# Lab notebook: a nanobody against a YbaB/EbfC family protein from Rhodococcus

The target was a YbaB/EbfC DNA-binding family protein from Rhodococcus, possibly one domain of a longer chain. Proteins of this family are small and associate with bacterial DNA. The binder was a nanobody, a single antibody domain that grips its target mainly through three loops, CDR1, CDR2 and CDR3. All structures and binding effects described here were computed, not measured.

Target sequence: MTEPLEGLISRGQRALNSMQGAAETLAGLRIVHRSPDGVVEVEVDSHGAVVGLDLAPDLTRESASRLGSIIVATAETAARDALARREVILRDMQSSLTET

Starting nanobody: QVQLVESGGGLVQAGGTLKLSCAASGSTDGITKMAWYRQAPGKQRELVASIRRLGTTNYADSVKGRFTISKDNAENTLYLRMNSLKPEDTAVYYCKARVVERGIGVDYWGQGTQVTVSS

Predicted complex (target, then binder):
Amino acid sequence: MTEPLEGLISRGQRALNSMQGAAETLAGLRIVHRSPDGVVEVEVDSHGAVVGLDLAPDLTRESASRLGSIIVATAETAARDALARREVILRDMQSSLTET
Amino acid sequence: QVQLVESGGGLVQAGGTLKLSCAASGSTDGITKMAWYRQAPGKQRELVASIRRLGTTNYADSVKGRFTISKDNAENTLYLRMNSLKPEDTAVYYCKARVVERGIGVDYWGQGTQVTVSS
Repeated sequence: MTEPLEGLISRGQRALNSMQGAAETLAGLRIVHRSPDGVVEVEVDSHGAVVGLDLAPDLTRESASRLGSIIVATAETAARDALARREVILRDMQSSLTET
Repeated sequence: QVQLVESGGGLVQAGGTLKLSCAASGSTDGITKMAWYRQAPGKQRELVASIRRLGTTNYADSVKGRFTISKDNAENTLYLRMNSLKPEDTAVYYCKARVVERGIGVDYWGQGTQVTVSS
């Protein structure tokens, strides 16, 4: 079955728009998590990569080892959340690409 | 929604000092970072300094040691104290606020304030 050229072009344009929309949403995705004690705040992007780290100014009583553990735990939680949200965004894009 | 209004720009001689202010209003609870950017004619907008919600700061190398970013949480106001100004600091200075709510990051910009440093 042969589809008219206009239909092929239209499907291609909708696919491009869907991929561009997902890319824009992912580019704006930011997940911020603060540690329970409030001394660390981590920001990650849609890949779970750390793009921001914020530390309270009065950390004189924290050991370097404990602070490192808090940062890693906070970043891990933020990354898990970001990757879950990324999966939803990509799944929605894939659904729109199979639409006829 | 966050509105940002800059003030404190002007003309100053090389070696002088200026203090820029940026008043934030609206839904400010979600602000995670505030920053000063600048744009000289014919150049791209560049980061000058930033301060995060808990107080972590960052400075461009070209201004380190001369500029100080600070904020007043009670007034929702961002400051940039600029010492030892050079002609190459001449630019429009923009305030930026990064807001994150429910996983969505949005940047808000002020209108900018002109800083001119004469030799």

Residues are numbered sequentially along each chain, not by an antibody scheme. The target site was mostly strand: Arg30 to Arg34, Glu41, Glu43, and Val51 to Leu55. Loop residues Leu29, Gly38, Val39, Ala56 and Pro57 bordered it, with Asp81 and Arg85 on helices. It therefore mixed basic, acidic and greasy patches. In the starting model, binder Arg52 and Arg53 in CDR2 formed salt bridges with target Glu43 and Glu41, Leu54 lay against Val40, Asp54 and Leu55, and CDR3 ran beside Arg30.

1. The first variant combined R52L + R53N + T56A in CDR2 with G103K in CDR3. It was expected to reduce affinity sharply, and the current lead stayed in place. In that lead, Arg52 and Arg53 paired with target Glu43 and Glu41, Thr56 hydrogen-bonded to Asp54, and Gly103 made a backbone pair with Arg30. The variant had no dependable modelled placement, so its new contacts could not be read. Removing two positive charges that faced acids probably hurt, but the four substitutions cannot be separated.

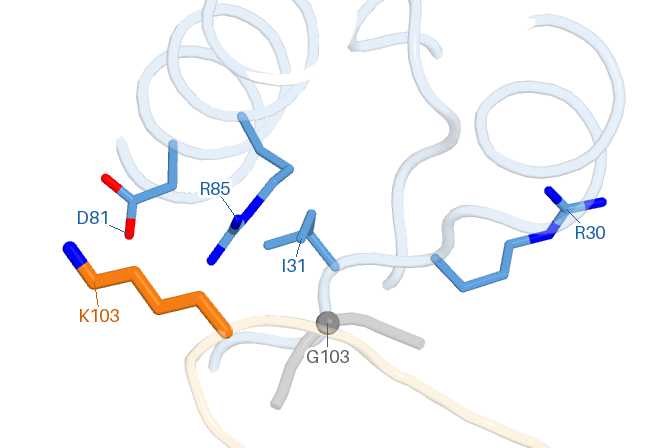
Close-up of G103K, with the old side chain gray, the new one orange and target residues Arg30, Ile31, Asp81 and Arg85 blue. These views use one predicted model apiece and draw its polar contacts as dashes; the description keeps to bonds found in a majority of the models.

2. Next came R52H + L54S in CDR2 and R102E + G105Y in CDR3. Predicted affinity was much lower, and the lead was retained. Before the change, Arg52 held Glu43, Leu54 covered Val40 and Leu55, and the backbones of Arg102 and Gly105 bonded to Arg85 and Gly28. Again the model gave no trustworthy placement. Serine offers far less greasy surface than leucine, a plausible contributor, though no single substitution can be blamed.

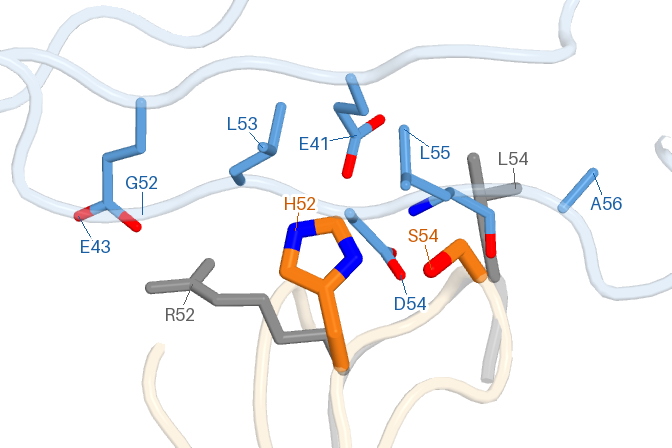
Close-up of L54S and R52H, with the variant laid onto the earlier design's pose, near target Glu43, Asp54 and Leu55.

3. R52K was tried alone in CDR2. This variant was expected to reduce affinity by a large margin and was not adopted. Arg52 had joined Glu43 in a salt bridge, bonded to the backbone of Val51 and rested against Gly52 and Asp54. Lys52 instead bonded to the backbone of Leu53 and kept only the Asp54 packing. Both side chains are positive, so charge alone did not suffice; the lost salt bridge is the likeliest reason.

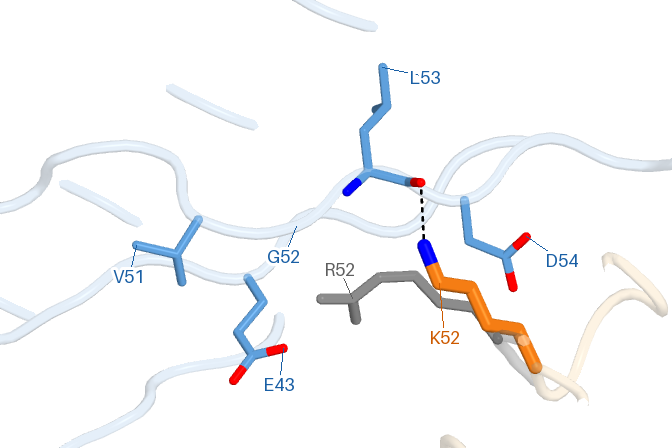
Close-up of R52K, with target Glu43, Val51, Gly52, Leu53 and Asp54.

4. Two neighbors in CDR3 changed together: G103H + I104D. Predicted affinity was essentially unchanged, so the lead was kept. His103 preserved the backbone pair with target Arg30 and added packing on Ile31. Position 104 made only glancing contact with Gly28 and Arg30 both before and after. The backbone bond from Arg102 to Arg85 disappeared, apparently without much cost in this pairing.

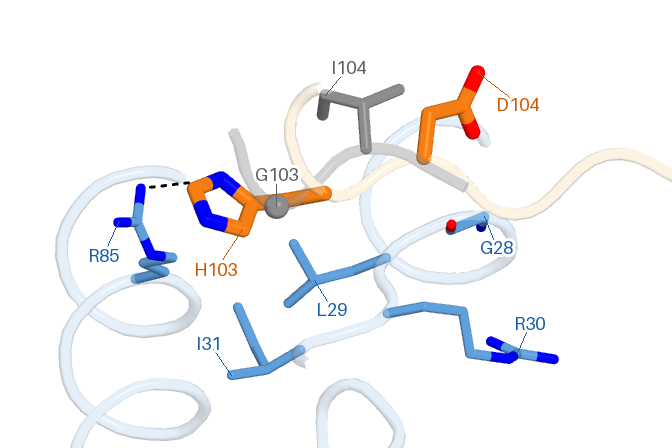
Close-up of G103H and I104D, with target Gly28, Leu29, Arg30, Ile31 and Arg85.

5. G55F placed a large aromatic ring in CDR2. No real change in affinity was predicted, and Gly55 remained in the lead. The glycine had contributed a backbone hydrogen bond to target Asp54. Phe55 lost it and only grazed Asp54 and Pro57. The ring probably gained too little contact to improve on the glycine.

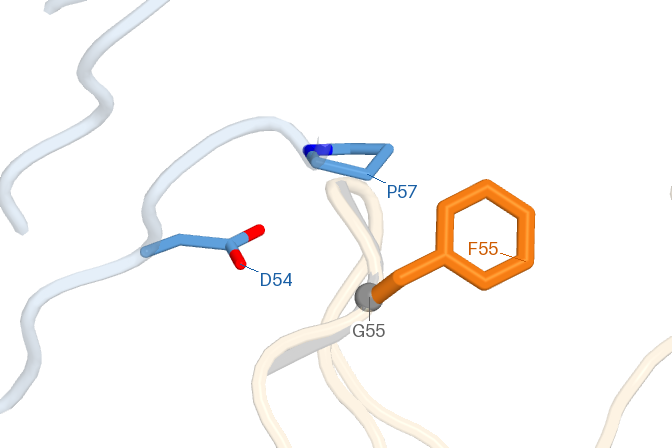
Close-up of G55F, with target Asp54 and Pro57.

6. Three adjacent CDR2 substitutions, R53W + L54R + G55D, were joined by G105S in CDR3. Predicted affinity was far lower, and none was carried forward. The whole pose shifted. Trp53 packed on Arg34, Gly38 and Glu41 but could not replace arginine's salt bridge; Arg54 gave up leucine's packing for slight contact with Asp37 and Gly38; Asp55 had no steady contact. Ser105 gained a bond to Glu43, and Arg98 moved to Glu41, while Arg52 lost its salt bridge with Glu43. The broken charge pairs probably mattered, but the individual effects are entangled.

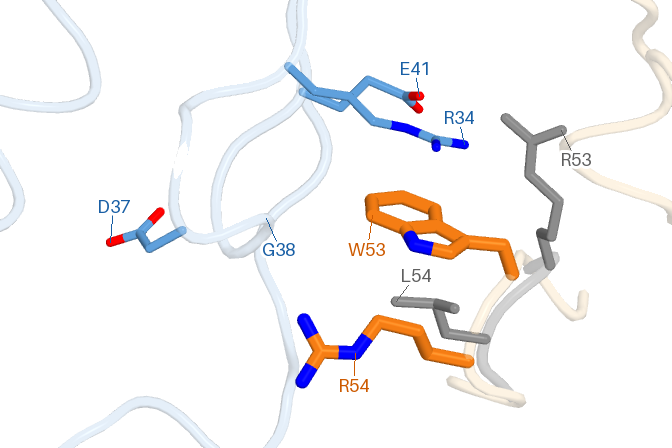
Close-up of L54R and R53W, with the old binder laid onto the new pose, near target Arg34, Asp37, Gly38 and Glu41.

7. L54K tested that CDR2 position by itself. The variant was expected to reduce affinity strongly, so Leu54 stayed. Lys54 kept the backbone bond to Asp54, packed on Asp54, Leu55 and Ala56, and bonded to the backbone of Gly38. What vanished was the packing on Val40. A charged side chain is probably a poor substitute for leucine beside these greasy residues, even with an extra hydrogen bond.

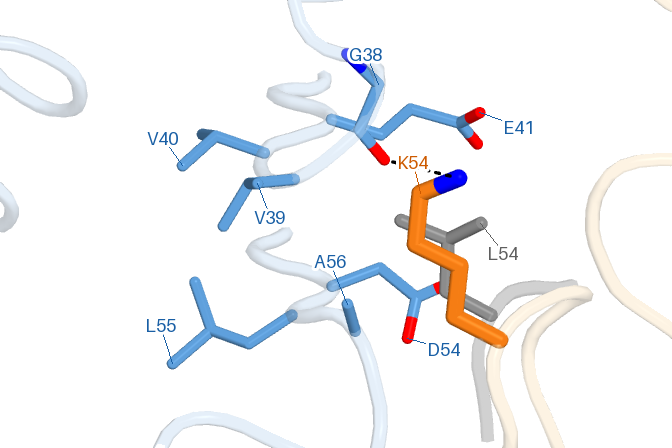
Close-up of L54K, with target Gly38, Val39, Val40, Glu41, Asp54, Leu55 and Ala56.

8. Here R52K was paired with L54V, both in CDR2. Predicted affinity fell far below that of the lead, which was unchanged. The original Arg52 bridged to Glu43, while Leu54 packed on Val40, Asp54 and Leu55. No reliable placement emerged for the variant. R52K had already been costly alone, so this result says little about valine, which is greasy but shorter than leucine.

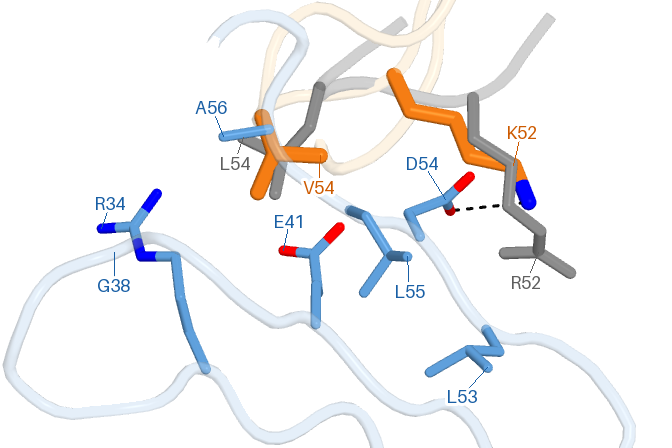
Close-up of L54V and R52K, with target Arg34, Gly38, Glu41, Leu53, Asp54, Leu55 and Ala56.

9. L54Y in CDR2 was combined with V100A + I104V + G105L in CDR3. Affinity was predicted to stay about level, and the lead did not change. Tyr54 covered Asp54, Leu55, Ala56 and Pro57 and bonded to the backbone of Gly38, but Thr56 lost several contacts with Asp54 and Leu55. Ala100 kept only a light touch on Val32, Val104 reached Arg85, and Leu105 packed on Arg30, Val32 and Glu43. Gains and losses may have offset one another.

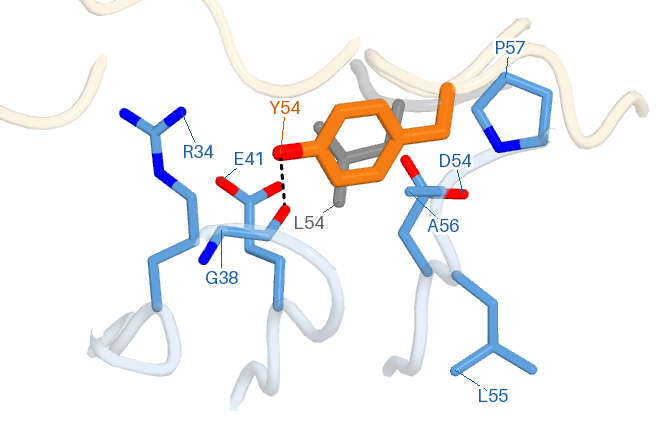
Close-up of L54Y, with target Arg34, Gly38, Glu41, Asp54, Leu55, Ala56 and Pro57.

10. In CDR3, R98K was introduced with G103V. The pair was predicted to leave affinity about where it was, and neither entered the lead. Lys98 maintained arginine's salt bridge with Glu43 while still sitting near the like charge of Arg30. Val103 kept the backbone pair with Arg30 and packed on Leu29, Ile31 and Arg85, while Arg102 lost its backbone bond to Arg85. Preserving the charge pair probably helped to hold the balance.

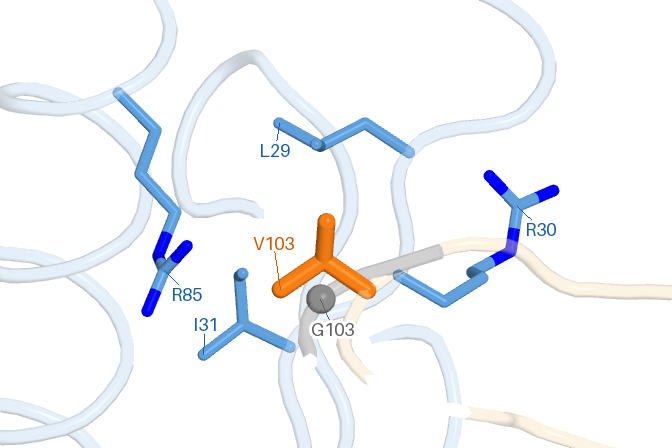
Close-up of G103V, with target Leu29, Arg30, Ile31 and Arg85.

11. R53K was a single substitution in CDR2. It was expected to reduce affinity, and Arg53 was retained. Lys53 kept the backbone bond to Asp54 and remained near the like charge of Arg34, but lost the salt bridge with Glu41. That missing charge pair is the probable cause: the repulsive neighbor remained without its compensating acid.

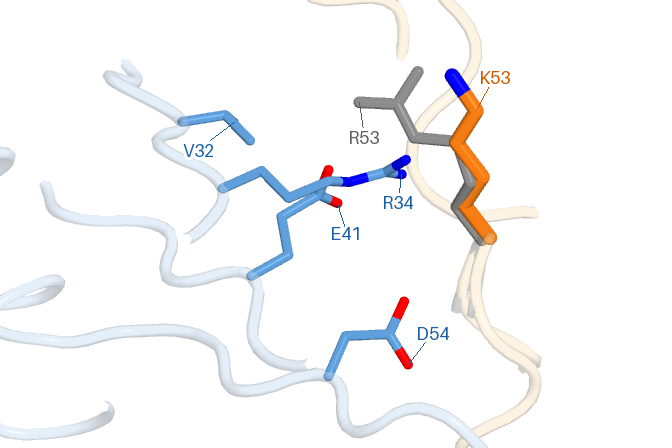
Close-up of R53K, with target Val32, Arg34, Glu41 and Asp54.

12. This variant joined L54D in CDR2 to R98Y + V100D + G103E in CDR3. Its predicted affinity was much lower, leaving the lead untouched. Leu54 had packed on Val40 and Leu55, Arg98 had bridged to Glu43, Val100 had rested on Arg30 and Val32, and Gly103 had paired with the Arg30 backbone. No settled placement was found for the variant. An acid at 54 would face Asp54 and lose greasy contact, a likely liability, but the combination hides each share.

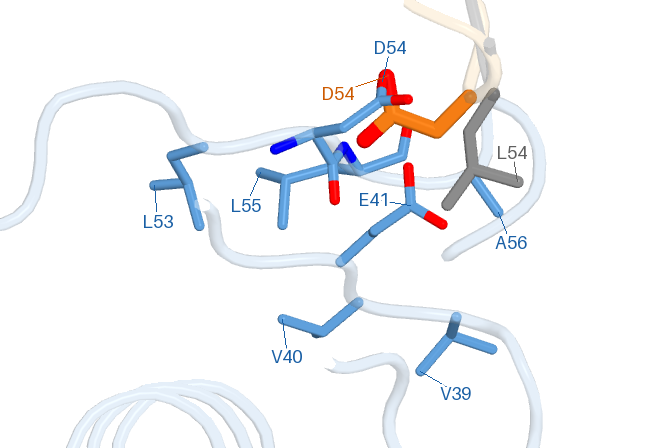
Close-up of L54D, with the variant laid onto the earlier design's pose, near target Val39, Val40, Glu41, Leu53, Asp54, Leu55 and Ala56.

13. G55Y revisited the CDR2 glycine. Predicted affinity was much the same, and the substitution was not carried forward. Tyr55 lost the backbone bond to Asp54 and merely brushed that residue, while neighboring Leu54 lost its packing on Leu55. As with phenylalanine, the added ring found little to hold.

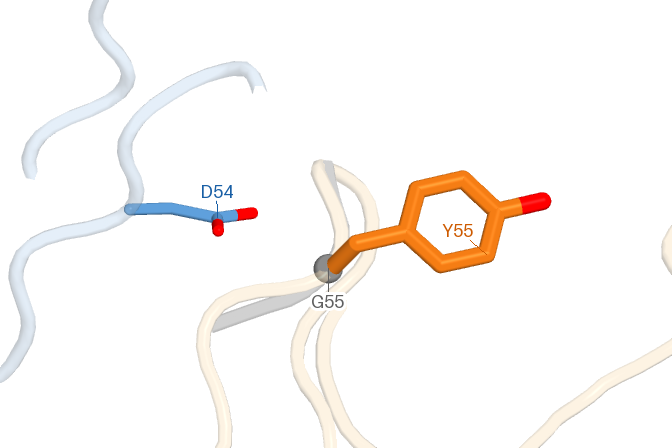
Close-up of G55Y, with target Asp54.

14. R53Y in CDR2 was tested together with R102W in CDR3. The variant was expected to reduce affinity, and the lead was kept. Tyr53 packed on Arg34 and retained the backbone bond to Asp54, but being neutral it could not form arginine's salt bridge with Glu41. Trp102 kept the backbone bond to Arg85. The lost charge pair is the clearest deficit, although the tryptophan may also have contributed.

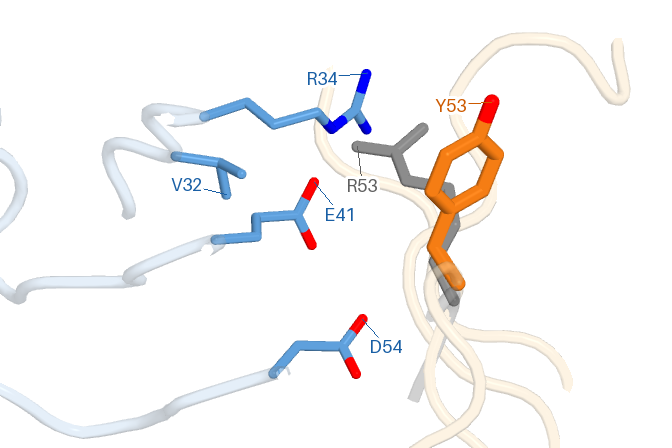
Close-up of R53Y, with target Val32, Arg34, Glu41 and Asp54.

15. V100D was made alone in CDR3. Predicted affinity was higher, and Asp100 became part of the current lead. Val100 had packed on Arg30 and Val32; Asp100 touched only Val32, and lightly. Meanwhile Gly103 gained a backbone pair with Val32. A negative charge may suit the neighborhood of Arg30, though no direct salt bridge was seen. The same substitution had appeared in the failed four-part variant 12, so its partners there probably outweighed it.

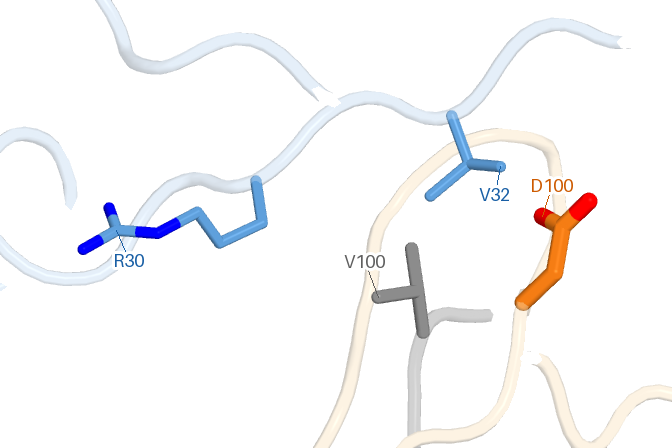
Close-up of V100D, with target Arg30 and Val32.

16. Building on Asp100, the next variant joined K33L in CDR1 to I104L in CDR3. It was expected to enhance affinity, and both substitutions were carried forward. Lys33 had only skimmed Glu43, and Leu33 had no steady contact. Ile104, which packed on Leu29 and Arg85 in this lead, gave way to a leucine lightly touching Leu29, Arg30, Ile31 and Arg85. Arg98 gained packing on Glu43. These modest shifts do not clearly explain the gain or divide it between the two.

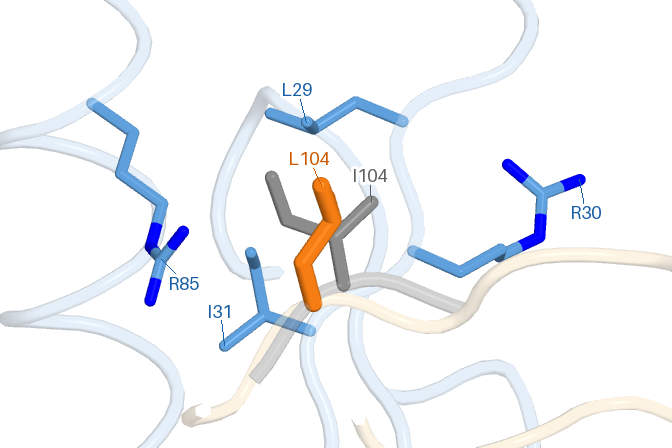
Close-up of I104L, with target Leu29, Arg30, Ile31 and Arg85.

17. L54F in CDR2 was combined with R98Q + E101D + G105A in CDR3. Predicted affinity was higher again, and all four entered the lead. Phe54 exchanged leucine's contacts with Val39 and Val40 for Pro57, while keeping Asp54, Leu55 and Ala56. Gln98 replaced a salt bridge to Glu43 with a hydrogen bond and no longer placed a positive charge near Arg30. Asp101, like Glu101, had no steady contact. Ala105 kept the backbone pair with Arg30 and added packing there. Thr56 lost some contacts, as it had beside Tyr54. Less repulsion at 98 may have helped, but the credit remains shared.

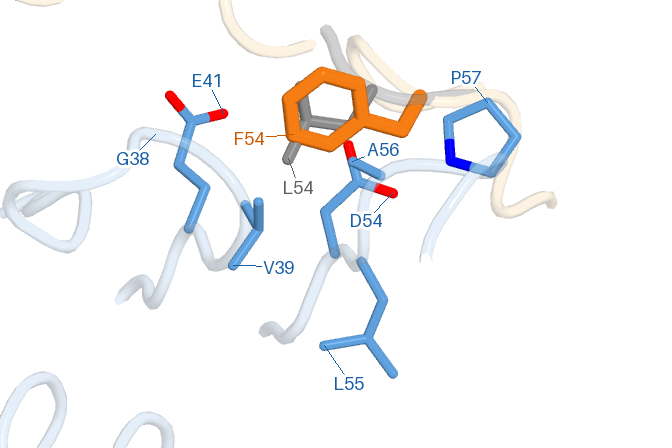
Close-up of L54F, with target Gly38, Val39, Glu41, Asp54, Leu55, Ala56 and Pro57.

18. A105M enlarged the new CDR3 alanine. The variant was expected to reduce affinity greatly, and Ala105 stayed. Met105 kept the backbone pair with Arg30 and packed more widely, on Arg30, Ile31 and Val32. Asp100 also packed on Val32, but Gln98 lost its hydrogen bond to Glu43. That loss may have contributed, yet the contacts do not fully account for so large a drop.

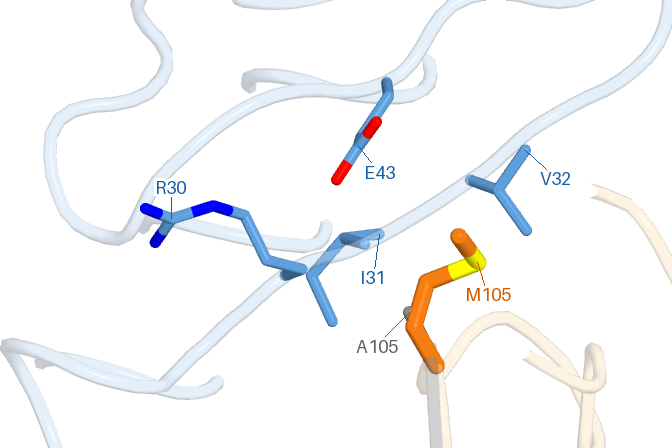
Close-up of A105M, with target Arg30, Ile31, Val32 and Glu43.

19. Q98H changed the neighboring CDR3 contact with Glu43. Predicted affinity was lower, and Gln98 was retained. His98 kept the hydrogen bond to Glu43 and added packing on Arg30, while Thr32 in CDR1 lost its packing on Val32. That small loss is the only visible deficit, so the reason remains uncertain.

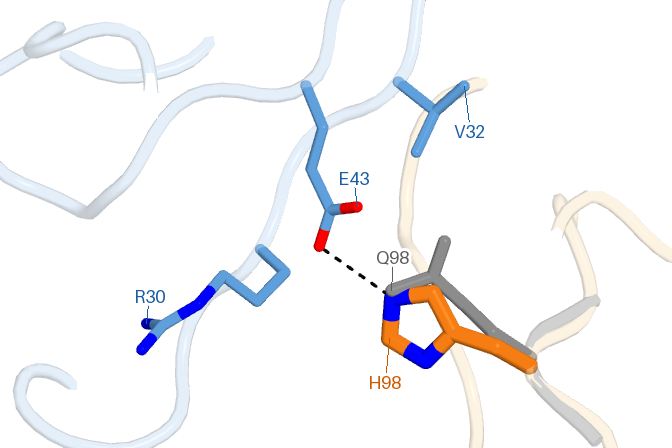
Close-up of Q98H, with target Arg30, Val32 and Glu43.

The best design was therefore the lead from variant 17, carrying K33L + L54F + R98Q + V100D + E101D + I104L + G105A relative to the start. Its predicted affinity was far higher than the starting nanobody's.

Final nanobody: QVQLVESGGGLVQAGGTLKLSCAASGSTDGITLMAWYRQAPGKQRELVASIRRFGTTNYADSVKGRFTISKDNAENTLYLRMNSLKPEDTAVYYCKAQVDDRGLAVDYWGQGTQVTVSS

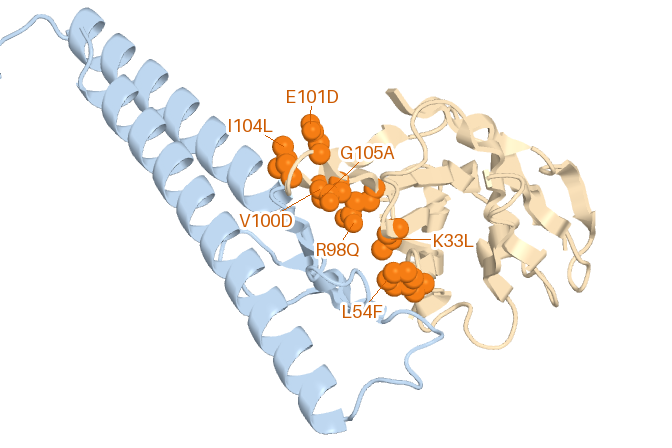
The whole final complex, with the target pale blue, the binder pale orange and the side chains that differ from the start shown as orange spheres.

**What this target wants from a binder**

The predictions favor two arginines in CDR2, each matched to an acid: Arg52 to target Glu43 and Arg53 to Glu41. Lysine was worse at either position when tested alone, so positive charge without the salt bridge was not enough. Position 54 favors a greasy side chain that covers Leu55 and Ala56. Leucine served well and phenylalanine belonged to an improved group, whereas lysine alone was very costly. Position 55 tolerated aromatic rings but gained nothing from them.

In CDR3, the predictions favor aspartate at 100, and glutamine over histidine at 98, where a hydrogen bond to Glu43 persisted. Position 105 is best kept small: alanine belonged to an improved group, and methionine was sharply worse, though leucine was tolerated in an earlier combination. The backbone pairing of this loop with Arg30 and Val32 is worth preserving, but it did not guarantee a good result. Histidine and valine at 103 were tolerated in pairs; lysine and glutamate appeared only in failed groups, so their own effects are unknown. The gains around 33 and 104 also remain shared. Above all, the predictions advise against trading the CDR2 charge pairs for extra packing, or placing a charge at 54.